Engineer: The target is a nucleotidyltransferase family protein: MRDKLNFLKLFSAMNKKKVRYLVAGGVAVNLYGIERATGDIDIVVHLERHNIKKFVEVMKELGFRPKVPVKLEELASKEMREEWVREKGMKVFSLYDPQNPYFLLDVFVEEPFDFDKVYEERKSIKAGNIRIPLVPIKRLIEMKKKVGRPQDIADVYYLKKIEKEWGDE
The starting minibinder is: SSELERAQRDLTVLYFLGALVEINGGISKKFLIKIIDVSKKEVEELKKEGDPKKDEQFEKIFKMIDELKEEIKALQ

Here is the predicted structure of the unmutated complex.
Amino acid sequence: MRDKLNFLKLFSAMNKKKVRYLVAGGVAVNLYGIERATGDIDIVVHLERHNIKKFVEVMKELGFRPKVPVKLEELASKEMREEWVREKGMKVFSLYDPQNPYFLLDVFVEEPFDFDKVYEERKSIKAGNIRIPLVPIKRLIEMKKKVGRPQDIADVYYLKKIEKEWGDE
Amino acid sequence: SSELERAQRDLTVLYFLGALVEINGGISKKFLIKIIDVSKKEVEELKKEGDPKKDEQFEKIFKMIDELKEEIKALQ
Repeated sequence: MRDKLNFLKLFSAMNKKKVRYLVAGGVAVNLYGIERATGDIDIVVHLERHNIKKFVEVMKELGFRPKVPVKLEELASKEMREEWVREKGMKVFSLYDPQNPYFLLDVFVEEPFDFDKVYEERKSIKAGNIRIPLVPIKRLIEMKKKVGRPQDIADVYYLKKIEKEWGDE
Repeated sequence: SSELERAQRDLTVLYFLGALVEINGGISKKFLIKIIDVSKKEVEELKKEGDPKKDEQFEKIFKMIDELKEEIKALQ
């Protein structure tokens, strides 16, 4: 049953192609040690031209499709992303697996931080032979403070407690 | 309904986290069992808020959540 989700192939393929990305959102909150429900996988992909093209190639190979009626290749176009932000107020570009349509992958259409700097600070979770890179806890807190919905405020509270435990000097 | 769709997405993330536990991927069995319990409560609330016509589909989701929980408990 779990094999039908193909999640290992997603991370394995991205890592094999050396796509630069960071897991964020509720899954990152779970991986930092907070028990709460979540309904999608959020990632920040480095939007630099070569990297986002590699990401799109991986999505095509795995058969992921956009939830909106656009071509997947358009995600690699800075002009198209800027238009989606300007005209539609888009914050995330959602992809789904047609063989498992409730497996949603949400990609930020704008980088919420200086990607190169933050990527250097990433926390990597070792999952068998796969590494899963997380947005650093400080940046995840900042992202959630900026959004400020009730769940985000709750996440900030618990993430700060975890950060304090790690930061004991 | 939006409630049913959200419940289906929650279940899908539980399967993802279950696969991480299975490969020793940074989440323990005990931790995932707690997330499953919290998620089941959320799905119960979604059913109460949702369209009664969808109750049969929610019951299938509860069965799948319970089956996943038992699979996780059975891991060595």

Analyst: All structures and binding effects here are computed, not measured.

Engineer: The first trial makes R9I, Y15E and G25W in the binder. In helix 1, R9 salt-bridges target D40 and lies against G39, Y102 and L104, while Y15 contacts target M1, R2 and L5. Loop residue G25 grazes target I125 to A127.

Analyst: Computed binding falls sharply, so the start remains the baseline. No reliable pose emerges. Lost helix contacts or a crowded loop could be responsible.

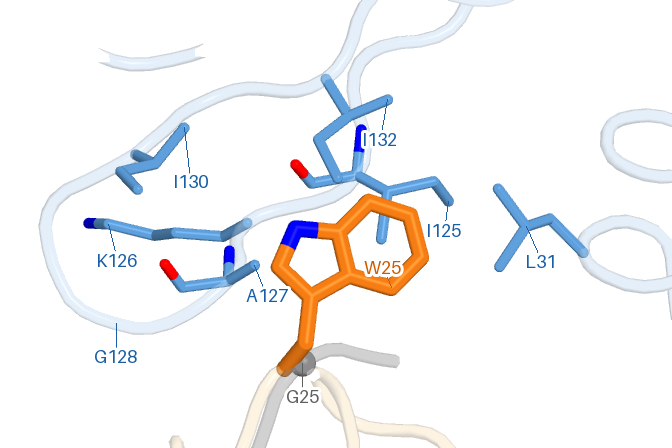
G25W overlaid on the starting pose near target I125 to G128, with the old side chain gray, the new orange and target residues blue. The close-ups each come from a single predicted structure, whose polar contacts are dashed; some don't hold up in repeat predictions, and the text doesn't count them.

Engineer: What about Q8N, D10E and V13I in helix 1? Q8 hydrogen-bonds to target Y102, D10 skims target A37 to G39, and V13 rests on target T38, G39 and D40.

Analyst: This comes out ahead in the prediction and becomes the baseline. N8 keeps contact without the hydrogen bond, E10 stays peripheral, and I13 also reaches target V27. Isoleucine's extra carbon may fill space better, though no mutation is isolated.

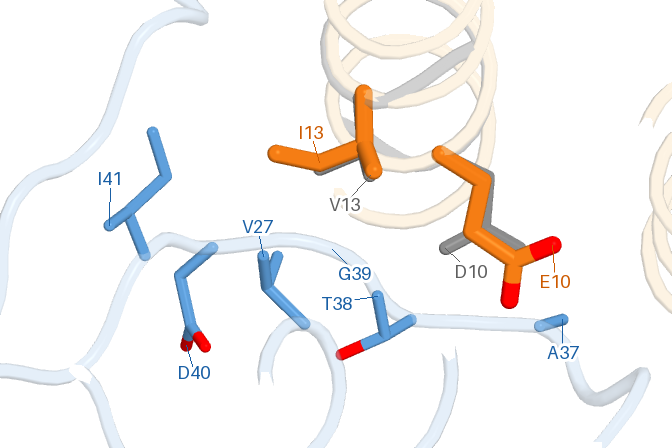
V13I and D10E beside target V27 and A37 to I41.

Engineer: Next are G50A, in a loop with no lasting target contact, and I72V in helix 3, where isoleucine touches target M1.

Analyst: Computed binding holds level, and the baseline stays. A50 makes no contact and the shorter V72 loses M1, suggesting that contact matters little.

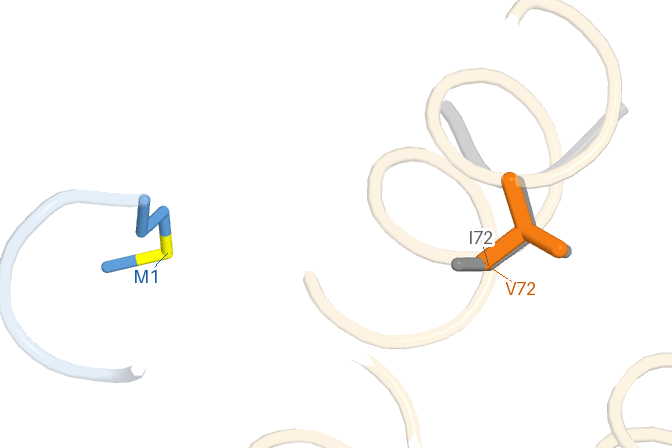
I72V near target M1.

Engineer: And A19D, G26D and K34Y? A19 in helix 1 sits against target K4 and L8, loop residue G26 brushes target I125 and K126, and K34 in helix 2 contacts target E35.

Analyst: They come out far behind in the prediction and are dropped. D19 trades its packing for a salt bridge to target R2, D26 only grazes K126, and Y34 still meets E35. Placing a charge near a leucine may be costly, as may losing a flexible glycine or the lysine opposite E35.

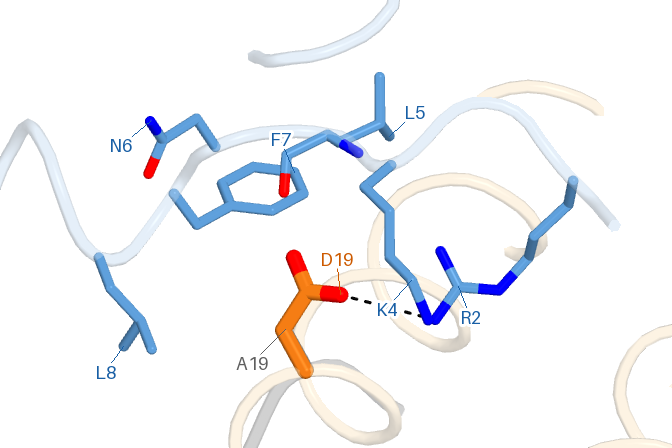
A19D among target R2, K4 and L8.

Engineer: Take F16W and E71Q. F16 in helix 1 nestles among target F7, F11, V27 and I41, and E71 in helix 3 touches target M1.

Analyst: Computed binding goes down, so neither is kept. W16 has the same neighbours, Q71 leaves M1, and binder A19 loses target L8. The larger ring may fit this hydrophobic pocket poorly, though the glutamine could contribute.

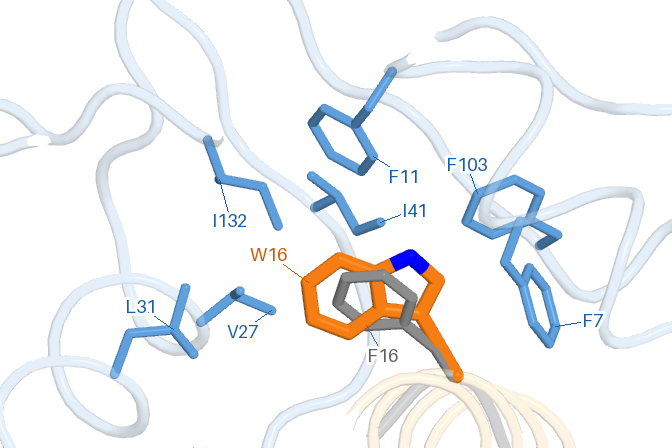
F16W among target F7, F11, V27 and I41.

Engineer: How do L17Y and F31L fare? L17 in helix 1 hardly reaches target N30, while F31 in helix 2 covers target N30 and G33 to E35.

Analyst: Computed binding goes up, making this the baseline. Y17 packs against target V27 and N30 and hydrogen-bonds to N30, while L31 keeps only G33 and E35. Binder R9 loses its salt bridge, and I13 loses V27. Tyrosine's reach and hydroxyl plausibly help, perhaps using room the smaller leucine frees.

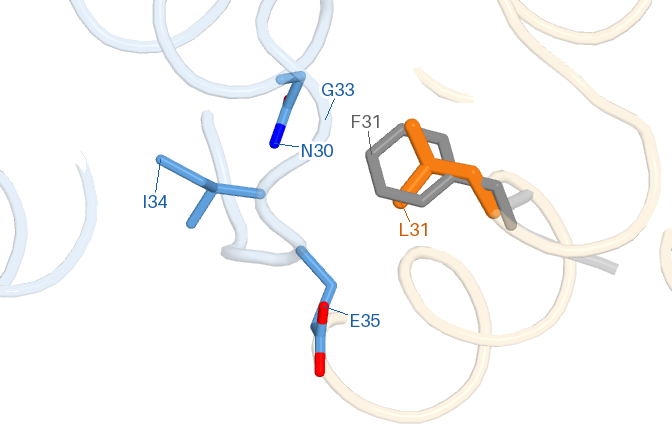
F31L against target N30, G33, I34 and E35.

Engineer: Now I23Q, N24P and S39T. I23 ends helix 1 against target L8 and A127, loop residue N24 has no lasting contact, and S39 in helix 2 grazes target A37.

Analyst: The prediction is about even, so the baseline stands. Q23 keeps both partners, P24 makes a backbone hydrogen bond with target G128, and T39 settles on A37. The added contacts bring no evident benefit.

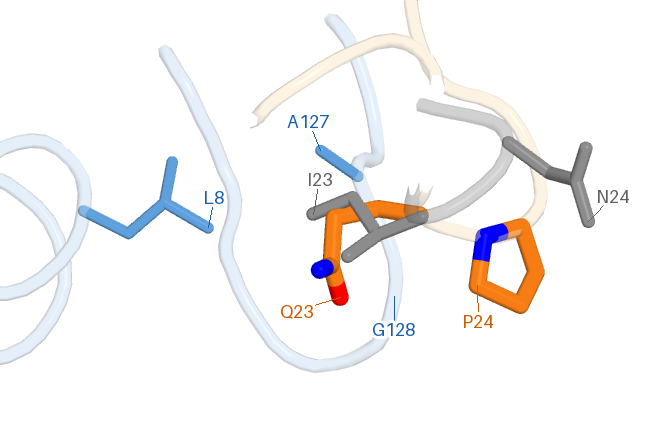
I23Q and N24P near target L8, A127 and G128.

Engineer: What of E22K and F62L? E22 in helix 1 salt-bridges target K4, and F62 in helix 3 is off the interface.

Analyst: Computed binding barely moves, and neither is adopted. Neither new residue holds a target contact. The lost salt bridge seems dispensable, perhaps because water competes for such surface charges.

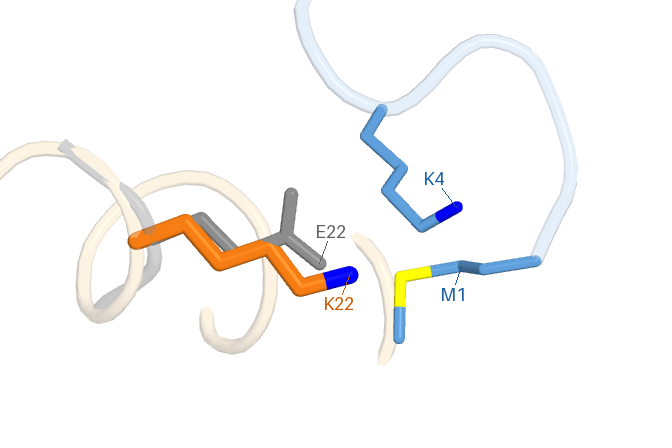
E22K near target M1 and K4.

Engineer: Then R9S and E10T. R9 hydrogen-bonds to the backbone of target G39 and lies along Y102 and L104; E10 skims target A37 to G39.

Analyst: The prediction shows a tie, leaving the baseline in place. S9 touches only G39, and T10 stays marginal. Arginine is apparently not essential here.

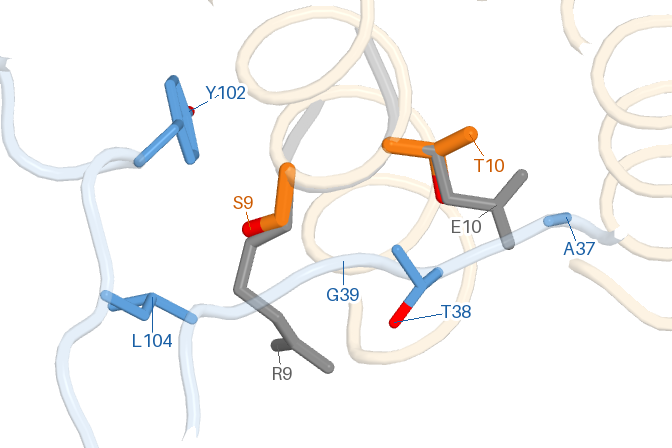
R9S and E10T by target A37 to G39, Y102 and L104.

Engineer: Consider E5K, I23E and E42D. E5 in helix 1 salt-bridges target K67 and touches Y102, I23 contacts target L8 and A127, and E42 in helix 2 rests on target A37.

Analyst: Computed binding is essentially unchanged, as is the baseline. K5 keeps Y102 but loses the bridge, and D42 keeps A37. E23 retains its partners and adds a backbone hydrogen bond to target G128. Like glutamine, glutamate may pack through its carbon stem.

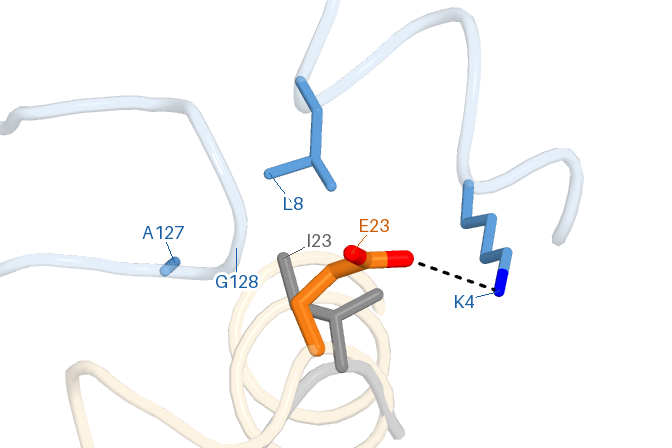
I23E beside target K4, L8, A127 and G128.

Engineer: Suppose E22K comes with G25Y and E71L. E22 pairs with target K4, G25 brushes target K126 and A127, and E71 grazes target M1.

Analyst: That comes out behind in the prediction and is discarded. K22 and L71 lose contact, yet Y25 packs along target I125 to A127 and I132, hydrogen-bonding to the I125 and I132 backbones. Binder I23 loses target L8. Since E22K was tolerated earlier, suspicion leans toward the loop, where a ring may force a strained shape.

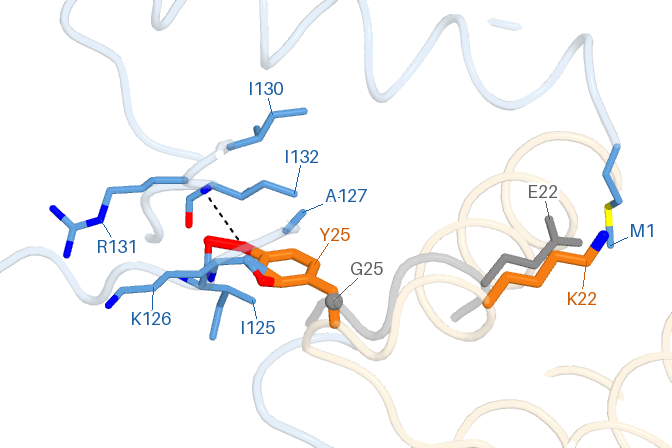
G25Y and E22K with target M1, I125 to A127 and I132.

Engineer: How about G18R, L31M and E71K? G18 in helix 1 has no regular partner, binder L31 contacts target G33 and E35, and E71 skims target M1.

Analyst: Computed binding stays about level, so the baseline holds. R18 and K71 stay clear of the target. M31 adds target N30 and I34, but binder Y17 loses V27 and V38 loses E35, so the changes may cancel.

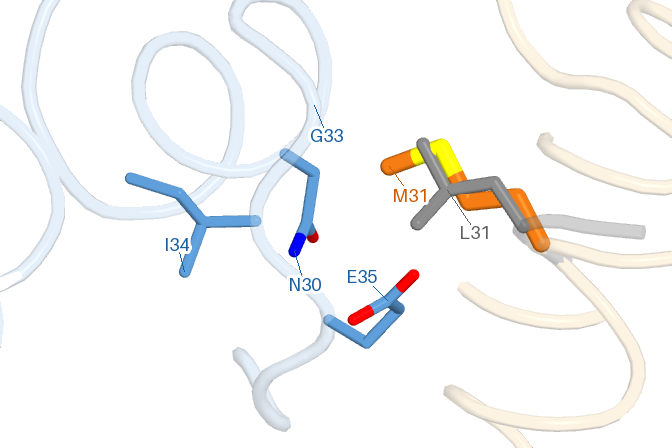
L31M against target N30 and G33 to E35.

Engineer: Next come I13T, Y17V and S39M. I13 sits on target T38 to D40, Y17 contacts target V27 and hydrogen-bonds to N30, and S39 grazes target A37.

Analyst: Computed binding goes down steeply, and the baseline is retained. T13 loses D40, V17 scarcely reaches either partner, and M39 takes up A37 while binder E42 loses it. Shrinking two side chains on one helical face probably loosens the central packing, though methionine may share the blame.

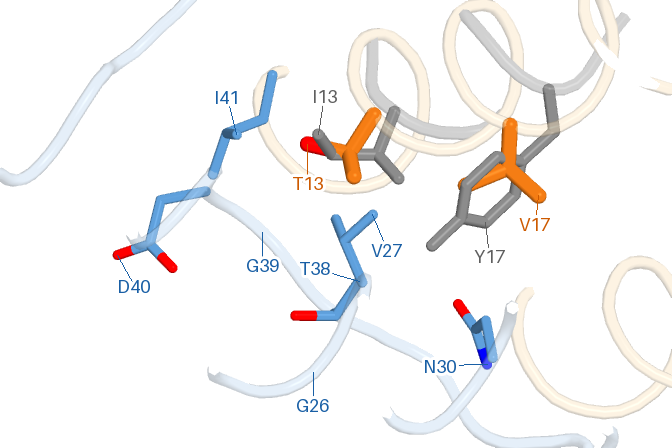
I13T and Y17V near target V27, N30 and T38 to D40.

Engineer: And G18Y with E42V? G18 lacks a lasting contact, and E42 lies on target A37.

Analyst: They finish level in the prediction and are not carried forward. Y18 reaches target K4, V42 keeps A37, and binder E10 gains a hydrogen bond to the target T38 backbone. These peripheral contacts seem to add little.

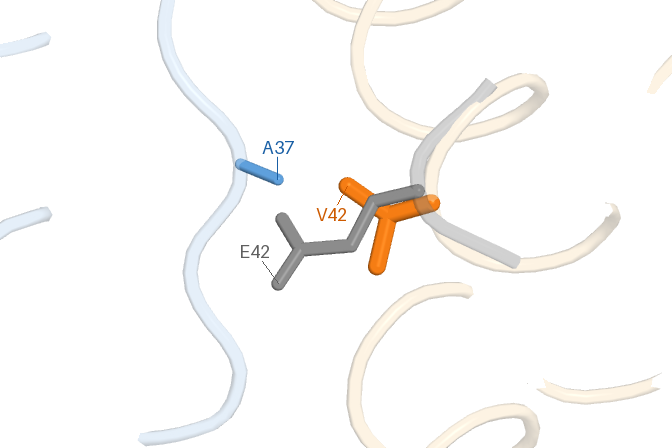
E42V beside target A37.

Engineer: What happens with R9L and G18P? R9 contacts target G39, Y102 and L104, while G18 sits within helix 1 without a partner.

Analyst: The pair comes out far behind in the prediction, with no dependable pose, and is dropped. Position 18 accepted arginine and tyrosine, but proline lacks the backbone NH a helix needs. Position 9 accepted serine, yet both trials with a branched hydrophobic residue there lost the pose, so either mutation could be responsible.

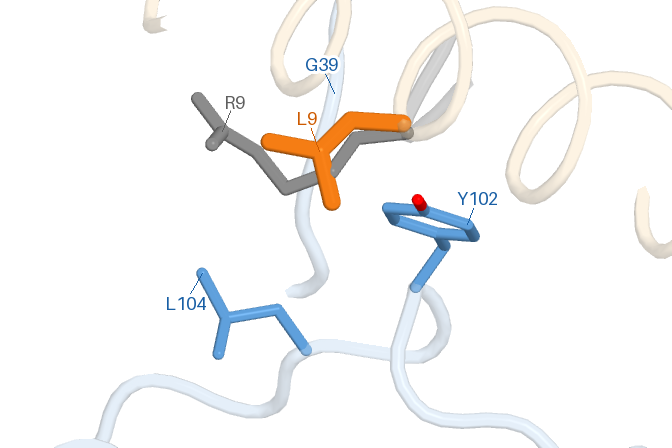
R9L overlaid on the baseline pose near target G39, Y102 and L104.

Engineer: Which design is best overall?

Analyst: The one carrying Q8N, D10E, V13I, L17Y and F31L, which is predicted to bind better than the start, with a confidently modelled interface: SSELERANRELTILYFYGALVEINGGISKKLLIKIIDVSKKEVEELKKEGDPKKDEQFEKIFKMIDELKEEIKALQ

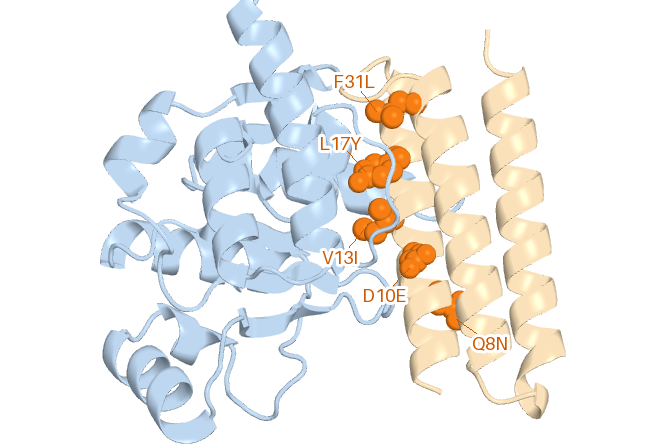
The final complex, target pale blue and binder pale orange, with side chains changed from the start as orange spheres.

Engineer: What does this target want from a binder?

Analyst: The predictions favor an intact helix 1 carrying phenylalanine at 16 against target F7, F11 and I41, isoleucine at 13 over target T38 to D40, and tyrosine at 17 reaching target V27 and N30. Binder N8, R9 and T12 line target Y102. Helix 2 covers target G33 to A37, with leucine or methionine suiting position 31. Binder positions 5, 22, 23 and 42 tolerate changes of charge.

Mutations always came in groups, so the cautions are inferences. The predictions argue against smaller residues at 13 and 17, tryptophan at 16, proline at 18, aspartate at 19 or 26, tyrosine at 34, branched hydrophobic residues at 9 and large rings at 25. They favor a close central fit over extra contacts at the rim.